# Editing a minibinder against a ParB-like nuclease domain protein

The target is a ParB-like nuclease domain protein: MTAALLDRATMTVDEVSALTSNDVSGLCFEHATVGESGPLLDEFYQENARSVSPGTPPVKGKFWDKVDQVADILKESDEWPFNPLTVIGKTLYDGHHRANAAIRVGWDKPIPVADHWFDW

The starting binder is: MSELERKILEALKKFLGEKVGEILESLVKFVETMEEKGYRFVFEEVAGYEIRIALKEPNLYMITVEDERANSILFPISLEELKEIIEEYKNQ

A model of the two together, with the target as the first chain:
């Protein structure tokens, strides 16, 4: 942990919403911001998600179901209650459910971000 | 094992605790089946974690393991590297 910078960079919900979505780029082969990502990711799940286990679970609405669960936690929180979002440059790599939930509830507090997705 | 693989294993042990062995064994099985069936994206639940596996390029998967509070670990890995990681874990 480097000194003051590892007291965590933060972004506002509007700054997060404006990031490029790596999931939309990598999964949907489209360009979209994080703010635009929810409907695209929900559609991608419905069309492409598979399960290798017997009895494939229903995936329609699954993206939004998780966003709703996260939003409920945010509504009860005075400060960011999760791990930081993974942001490299202007692109969100990890945290699309958390980001979409923050946008949905109009989260008005700092959102921690980190530039490494497995070095925490 | 490479330095990257070591970092991934240590991060997984820290994030998953006692569940890491079960999760690693499941990940190998899921990726092997994805290759057999030609799937690009798999969604599973194991040991209370949501697992998403996306084929990004030949022999490169992006794997997300996410808990009930949507905290997650995301890492790039090949099937061979995943097998190396589980073997290393078993020898510890």
């Amino acid at each position: 942990m480097t000194a003051a910078l590892l007291d965590r960079a933060t972004m506002t919900v509007d700054e997060v919403s404006a990031l490029t979505s790596n999931d939309v780029s990598g999964l949907c082969f489209e360009h979209a911001t994080v703010g635009e990502s929810g409907p695209l990711l929900d559609e991608f799940y419905q069309e492409n998600a598979r399960s290798v286990s017997p009895g494939t679970p229903p995936v329609k609405g699954k993206f939004w179901d998780k966003v709703d669960q996260v939003a409920d936690i945010l509504k009860e929180s005075d400060e960011w209650p999760f791990n930081p979002l993974t942001v490299i440059g202007k692109t969100l790599y990890d945290g699309h459910h958390r980001a979409n939930a923050a946008i949905r509830v109009g989260w008005d507090k700092p959102i921690p971000v980190a530039d490494h997705w497995f070095d925490w | 094992m490479s330095e990257l693989e070591r970092k991934i294993l240590e991060a997984l042990k820290k994030f998953l605790g006692e569940k890491v062995g079960e999760i690693l064994e499941s990940l190998v099985k899921f990726v092997e089946t994805m290759e057999e069936k030609g799937y690009r994206f798999v969604f599973e639940e194991v040991a209370g974690y949501e697992i998403r596996i996306a084929l990004k390029e030949p022999n490169l998967y992006m794997i997300t393991v996410e808990d009930e509070r949507a905290n997650s670990i995301l890492f790039p890995i090949s099937l061979e590297e995943l097998k190396e990681i589980i073997e290393e874990y078993k020898n510890q």

Nothing here is measured in a lab: every structure and every effect on binding is a computer prediction.

## Strands 1 and 4 and their surroundings

The first mutant combines E35I, N71W and L74Q. The binder's Glu35, in helix 2, has no steady target contact. In strand 4, Asn71 meets target Phe82 and Asn83, and Leu74 rests against target Tyr93, Asp94 and Trp117. In which direction do these edits push binding?

Prediction: Upward, and this mutant becomes the current lead. Trp71 keeps both neighbors, reaches target Trp120 and hydrogen-bonds to the backbone of target Pro81 instead of Asn83. Gln74 loses target Tyr93, and Ile35 finds no partner. The broad indole ring may help, but this mutant cannot separate the edits.

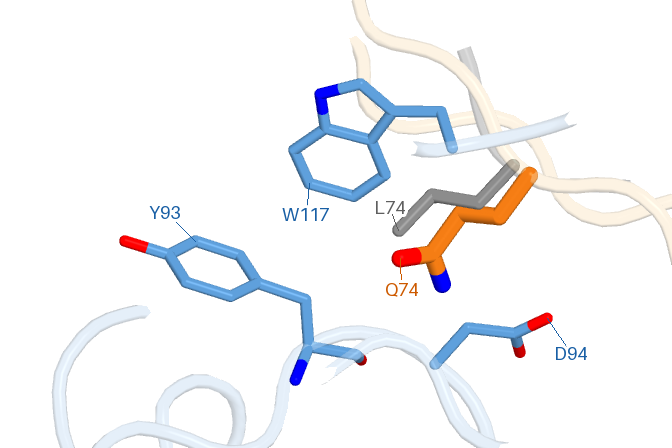
L74Q beside target Tyr93, Asp94 and Trp117, with the old side chain gray, the new one orange and target residues blue. Each close-up shows one of several predicted models, with close polar atoms joined by dashes; some don't hold up in repeat predictions, and the text doesn't count them.

E44L replaces a strand 1 glutamate that hydrogen-bonds to target Ser51, Ser53 and the Val52 backbone. Does the binder attach better afterward?

Prediction: No, it attaches far less well, and the edit is dropped. Leu44 only grazes target Val52 and Ser53. Its side chain cannot form hydrogen bonds, which probably explains the loss.

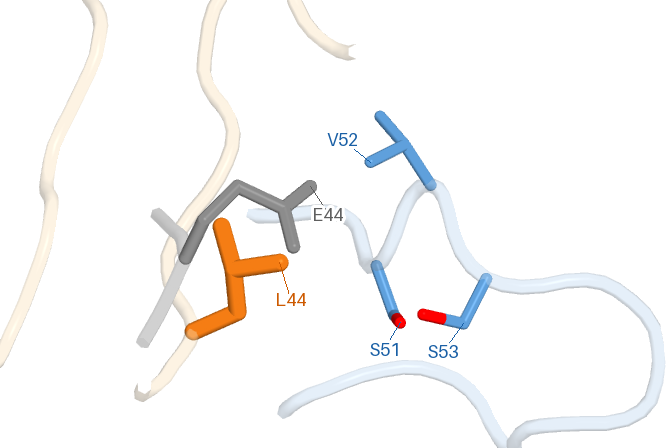
E44L beside target Ser51, Val52 and Ser53.

F15M, Y39D and I73F come together. Phe15 in helix 1 touches target Trp120, loop residue Tyr39 touches target Arg50 and Val52, and Ile73 in strand 4 touches target Phe118. Do the edits improve binding?

Prediction: No, they make it worse, so the current lead stands. Met15 keeps its partner, Asp39 loses target Val52, and Phe73 adds target Trp117 and Trp120. The contacts do not single out a cause.

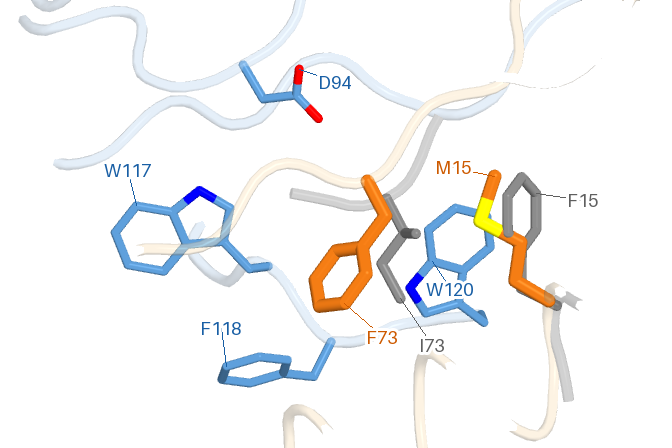
I73F and F15M beside target Asp94, Trp117, Phe118 and Trp120.

The next mutant carries T33S, F43M and W71N. Thr33 in helix 2 meets target Val52, Phe43 in strand 1 meets target Tyr45 and Lys62, and Trp71 spans target Pro81, Phe82, Asn83 and Trp120. Do the edits cost anything in binding?

Prediction: No, binding roughly holds, and the current lead stays. Ser33 keeps its contact, Met43 meets target Tyr45, Ala49 and Lys60, and Asn71 has only a hydrogen bond to the target's Asn83 backbone. Gains and losses may cancel.

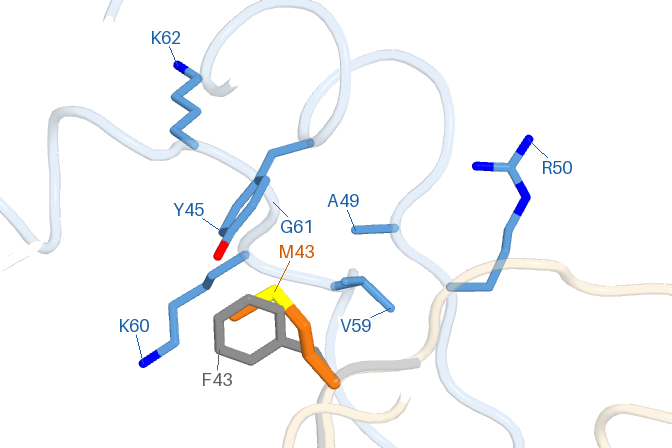
F43M beside target Tyr45, Ala49, Lys60 and Lys62.

## Across the binder's sheet and helix 2

T64N changes a strand 3 threonine that only brushes target Asp94. Does it improve complementarity at the interface?

Prediction: No, binding worsens greatly, and the edit is discarded. The binder has no reliable placement on the target. So faint a contact hardly explains this, but threonine favors strands more than asparagine does and may support the sheet.

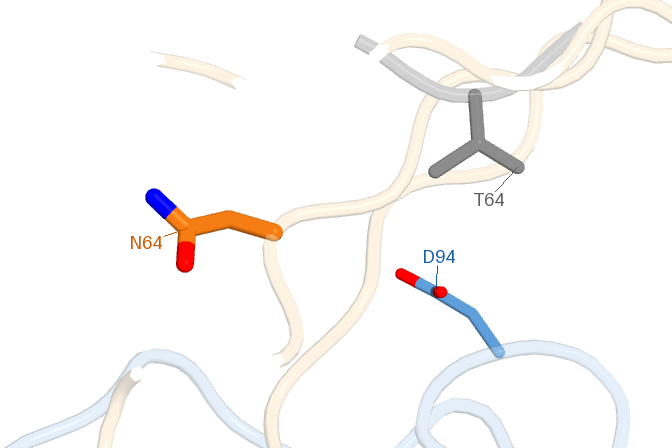
T64N overlaid on the current lead's pose, near target Asp94.

A54L in strand 2 comes with F75L in strand 4. Ala54 lightly touches target Leu27, and Phe75 grazes target Phe118. Does the pair disrupt association?

Prediction: Yes, severely, and neither edit is kept. The bound arrangement becomes uncertain, so the contacts cannot show which leucine is responsible.

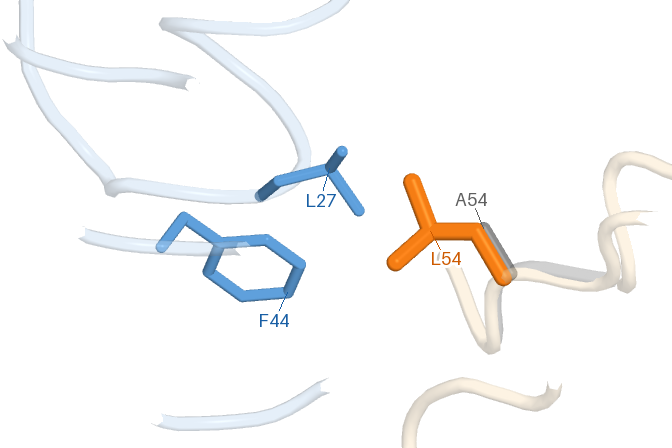
A54L overlaid on the current lead's pose, near target Leu27 and Phe44.

F41E replaces a strand 1 ring nestled against target Phe44, Tyr45 and Ala49. Which way does it move binding?

Prediction: Sharply downward, with no dependable model of the complex, and Phe41 stays. A charged carboxylate is probably costly to bury against this largely nonpolar patch.

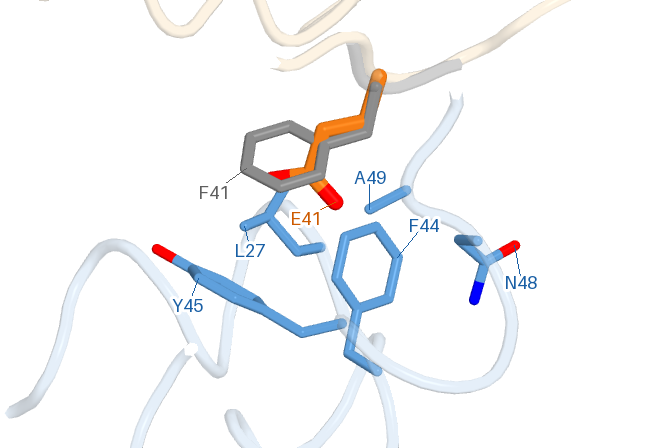
F41E overlaid on the current lead's pose, near target Phe44, Tyr45 and Ala49.

E66D shortens the binder's Glu66, which forms a salt bridge from strand 3 to target Lys66. Does this mutant attach better?

Prediction: No, far less well, and the edit is dropped. No clear binding position emerges. Aspartate keeps the charge, so the reach of glutamate, or its greater suitability for a strand, probably matters.

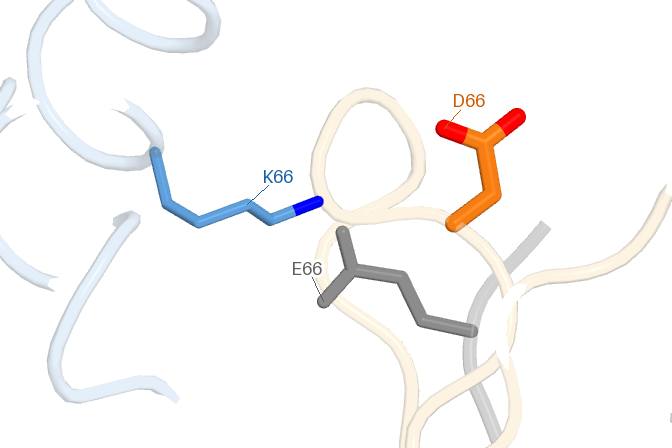
E66D overlaid on the current lead's pose, near target Lys66.

F30L accompanies R52Y. Phe30 in helix 2 leans on target Val52, and Arg52 in strand 2 lies against target His97. Does the pair improve binding?

Prediction: No, it makes binding much worse, and the current lead stands. The complex cannot be modelled reliably, and either edit could be the cause.

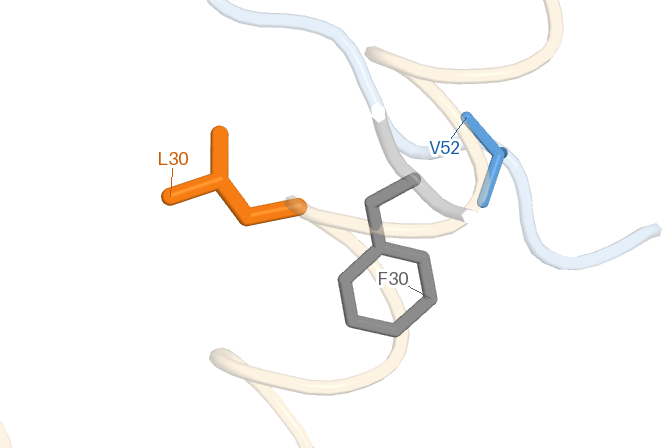
F30L overlaid on the current lead's pose, near target Val52.

A70G removes a strand 4 methyl group that touches target Phe82. Is there a cost in binding?

Prediction: No, binding is about the same, though the edit is not carried forward. Gly70 only skims target Phe82, Asn83 and Arg98, while binder Lys56 gains a salt bridge to target Asp23. The methyl group seems dispensable.

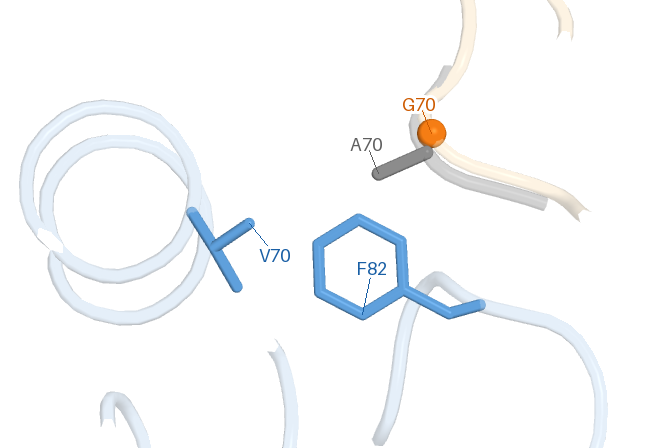
A70G beside target Val70 and Phe82.

E44F, A54Y and E66D are combined. Glu44 hydrogen-bonds to the target's Ser51 to Ser53 loop, Ala54 brushes target Leu27, and Glu66 pairs with target Lys66. Does complementarity improve?

Prediction: No, binding falls steeply, and the mutant is set aside with its placement unresolved. E66D alone gives a large predicted loss, so this says little about either aromatic residue.

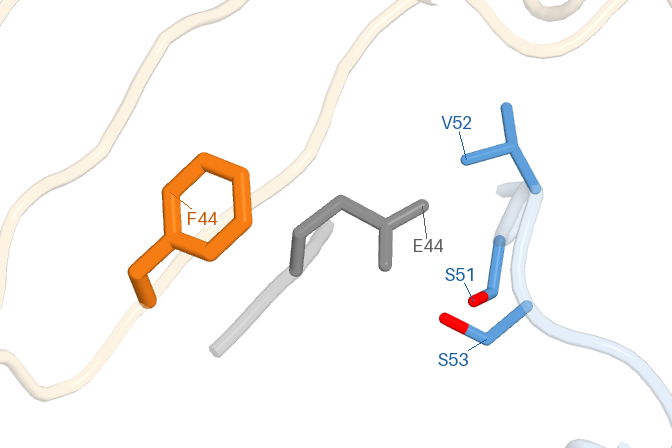
E44F overlaid on the current lead's pose, near target Ser51, Val52 and Ser53.

## The loop into strand 1, and the sheet beyond it

R40E, F43D and W71N arrive together. Loop residue Arg40 touches target Phe29 and hydrogen-bonds to the target's Leu27 backbone. Phe43 meets target Tyr45 and Lys62, and Trp71 covers the patch around target Phe82. Do the edits disrupt association?

Prediction: Yes, heavily, and none is kept. Glu40 has no lasting contact, Asp43 forms a salt bridge with target Lys62 but leaves target Tyr45, and Asn71 misses target Trp120. Lost packing may outweigh the new charge pair, though no edit is isolated.

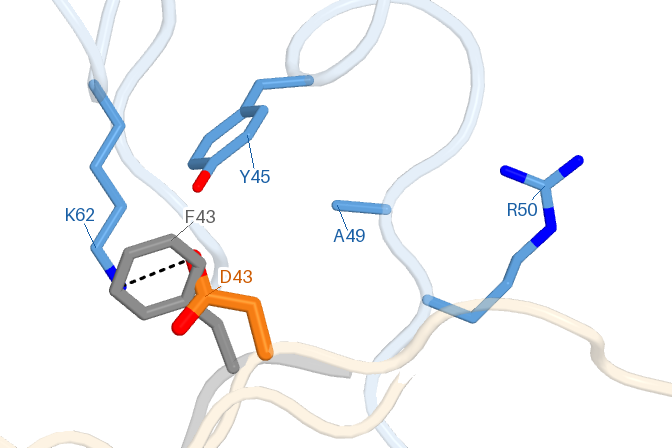
F43D beside target Tyr45, Ala49, Arg50 and Lys62.

Y39E is paired with F43M. Tyr39 lies against target Arg50 and Val52, and Phe43 against target Tyr45 and Lys62. In which direction does binding go?

Prediction: Upward, and this mutant becomes the current lead. Glu39 retains only target Arg50. Met43 fits against target Tyr45, Ala49 and Val59 and preserves a backbone hydrogen bond to target Arg50. Flexible methionine may suit this nonpolar surface, but F43M also appears in a neutral mutant, so the credit belongs to the pair.

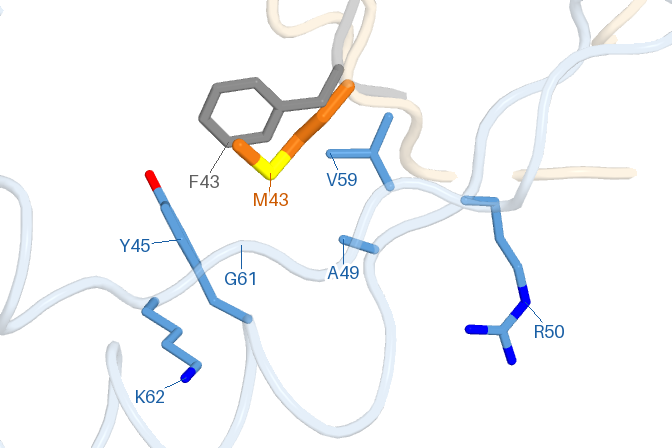
F43M beside target Tyr45, Ala49, Arg50 and Val59.

A54M lengthens the strand 2 alanine that just reaches target Leu27. Does the binder attach better than before?

Prediction: Yes, it attaches better, and the edit joins the current lead. Met54 settles against target Gly26 and Leu27, and binder Lys56 gains a hydrogen bond to target Ser25. The unbranched chain probably fills spare room. Leucine and tyrosine may fit less easily, but both appear only alongside other edits.

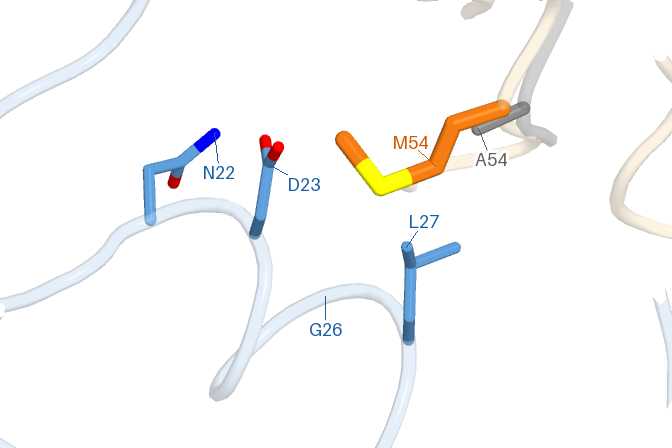
A54M beside target Asn22, Asp23, Gly26 and Leu27.

W71N now comes alone. Trp71 touches target Phe82, Asn83 and Trp120 and hydrogen-bonds to the target's Pro81 backbone. Does the edit improve binding?

Prediction: No, it makes binding far worse, so Trp71 stays. Asn71 still meets target Phe82 and Asn83 but loses target Pro81 and Trp120, and binder Glu50 loses its salt bridge to target Lys66. The indole's reach probably matters here, although the earlier neutral mutant containing W71N suggests that its value depends on the rest of the binder.

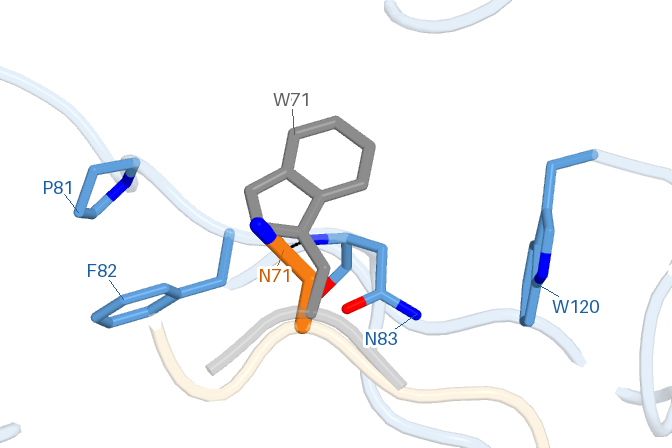
W71N beside target Pro81, Phe82, Asn83 and Trp120.

R40P accompanies M43E. Arg40 contacts target Leu27 and Phe29, while Met43 sits against target Tyr45, Ala49 and Val59. Do these edits cost any binding?

Prediction: Yes, a great deal, and both are dropped. No trustworthy bound structure emerges. Proline may strain the loop and glutamate may suit the nonpolar patch poorly, but their effects cannot be separated.

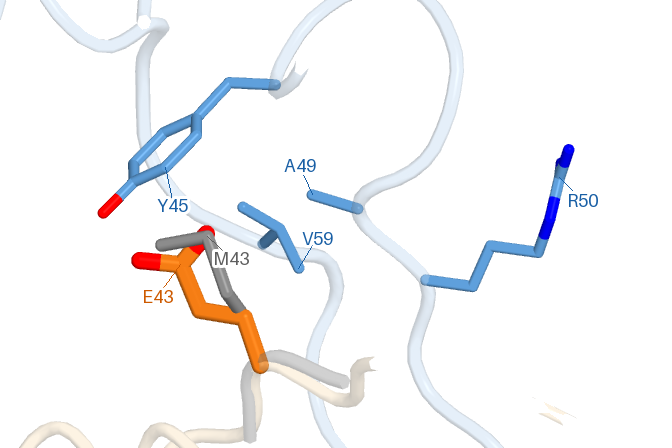
M43E overlaid on the current lead's pose, near target Tyr45, Ala49 and Val59.

## The whole interface

The best design carries E35I, Y39E, F43M, A54M, N71W and L74Q, and is predicted to bind far better than the starting binder.

Its sequence is: MSELERKILEALKKFLGEKVGEILESLVKFVETMIEKGERFVMEEVAGYEIRIMLKEPNLYMITVEDERAWSIQFPISLEELKEIIEEYKNQ

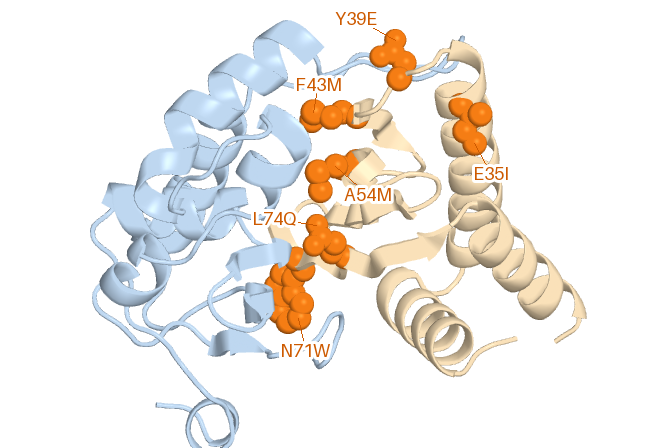
The final complex, with the target pale blue, the binder pale orange and side chains that differ from the start as orange spheres.

The predictions favor substantial nonpolar side chains along the binder's sheet. Phe41 and Met43 cover the patch around target Tyr45 and Ala49, with phenylalanine also workable at position 43. Met54 meets target Gly26 and Leu27, and Trp71 spans target Phe82 and Trp120. Binder helix 1 and strand 4 also flank target Phe118.

Among polar residues, the predictions favor Glu44 for hydrogen bonds to the loop around target Ser51, Glu66 for a salt bridge to target Lys66, and Thr64 despite its slight contact. They argue against leucine at binder position 44, aspartate at 66, asparagine at 64 and, in the final design, asparagine at 71. They also disfavor an acid at position 41 and, on evidence from combined edits only, an acid at 43 or the loss of Arg40.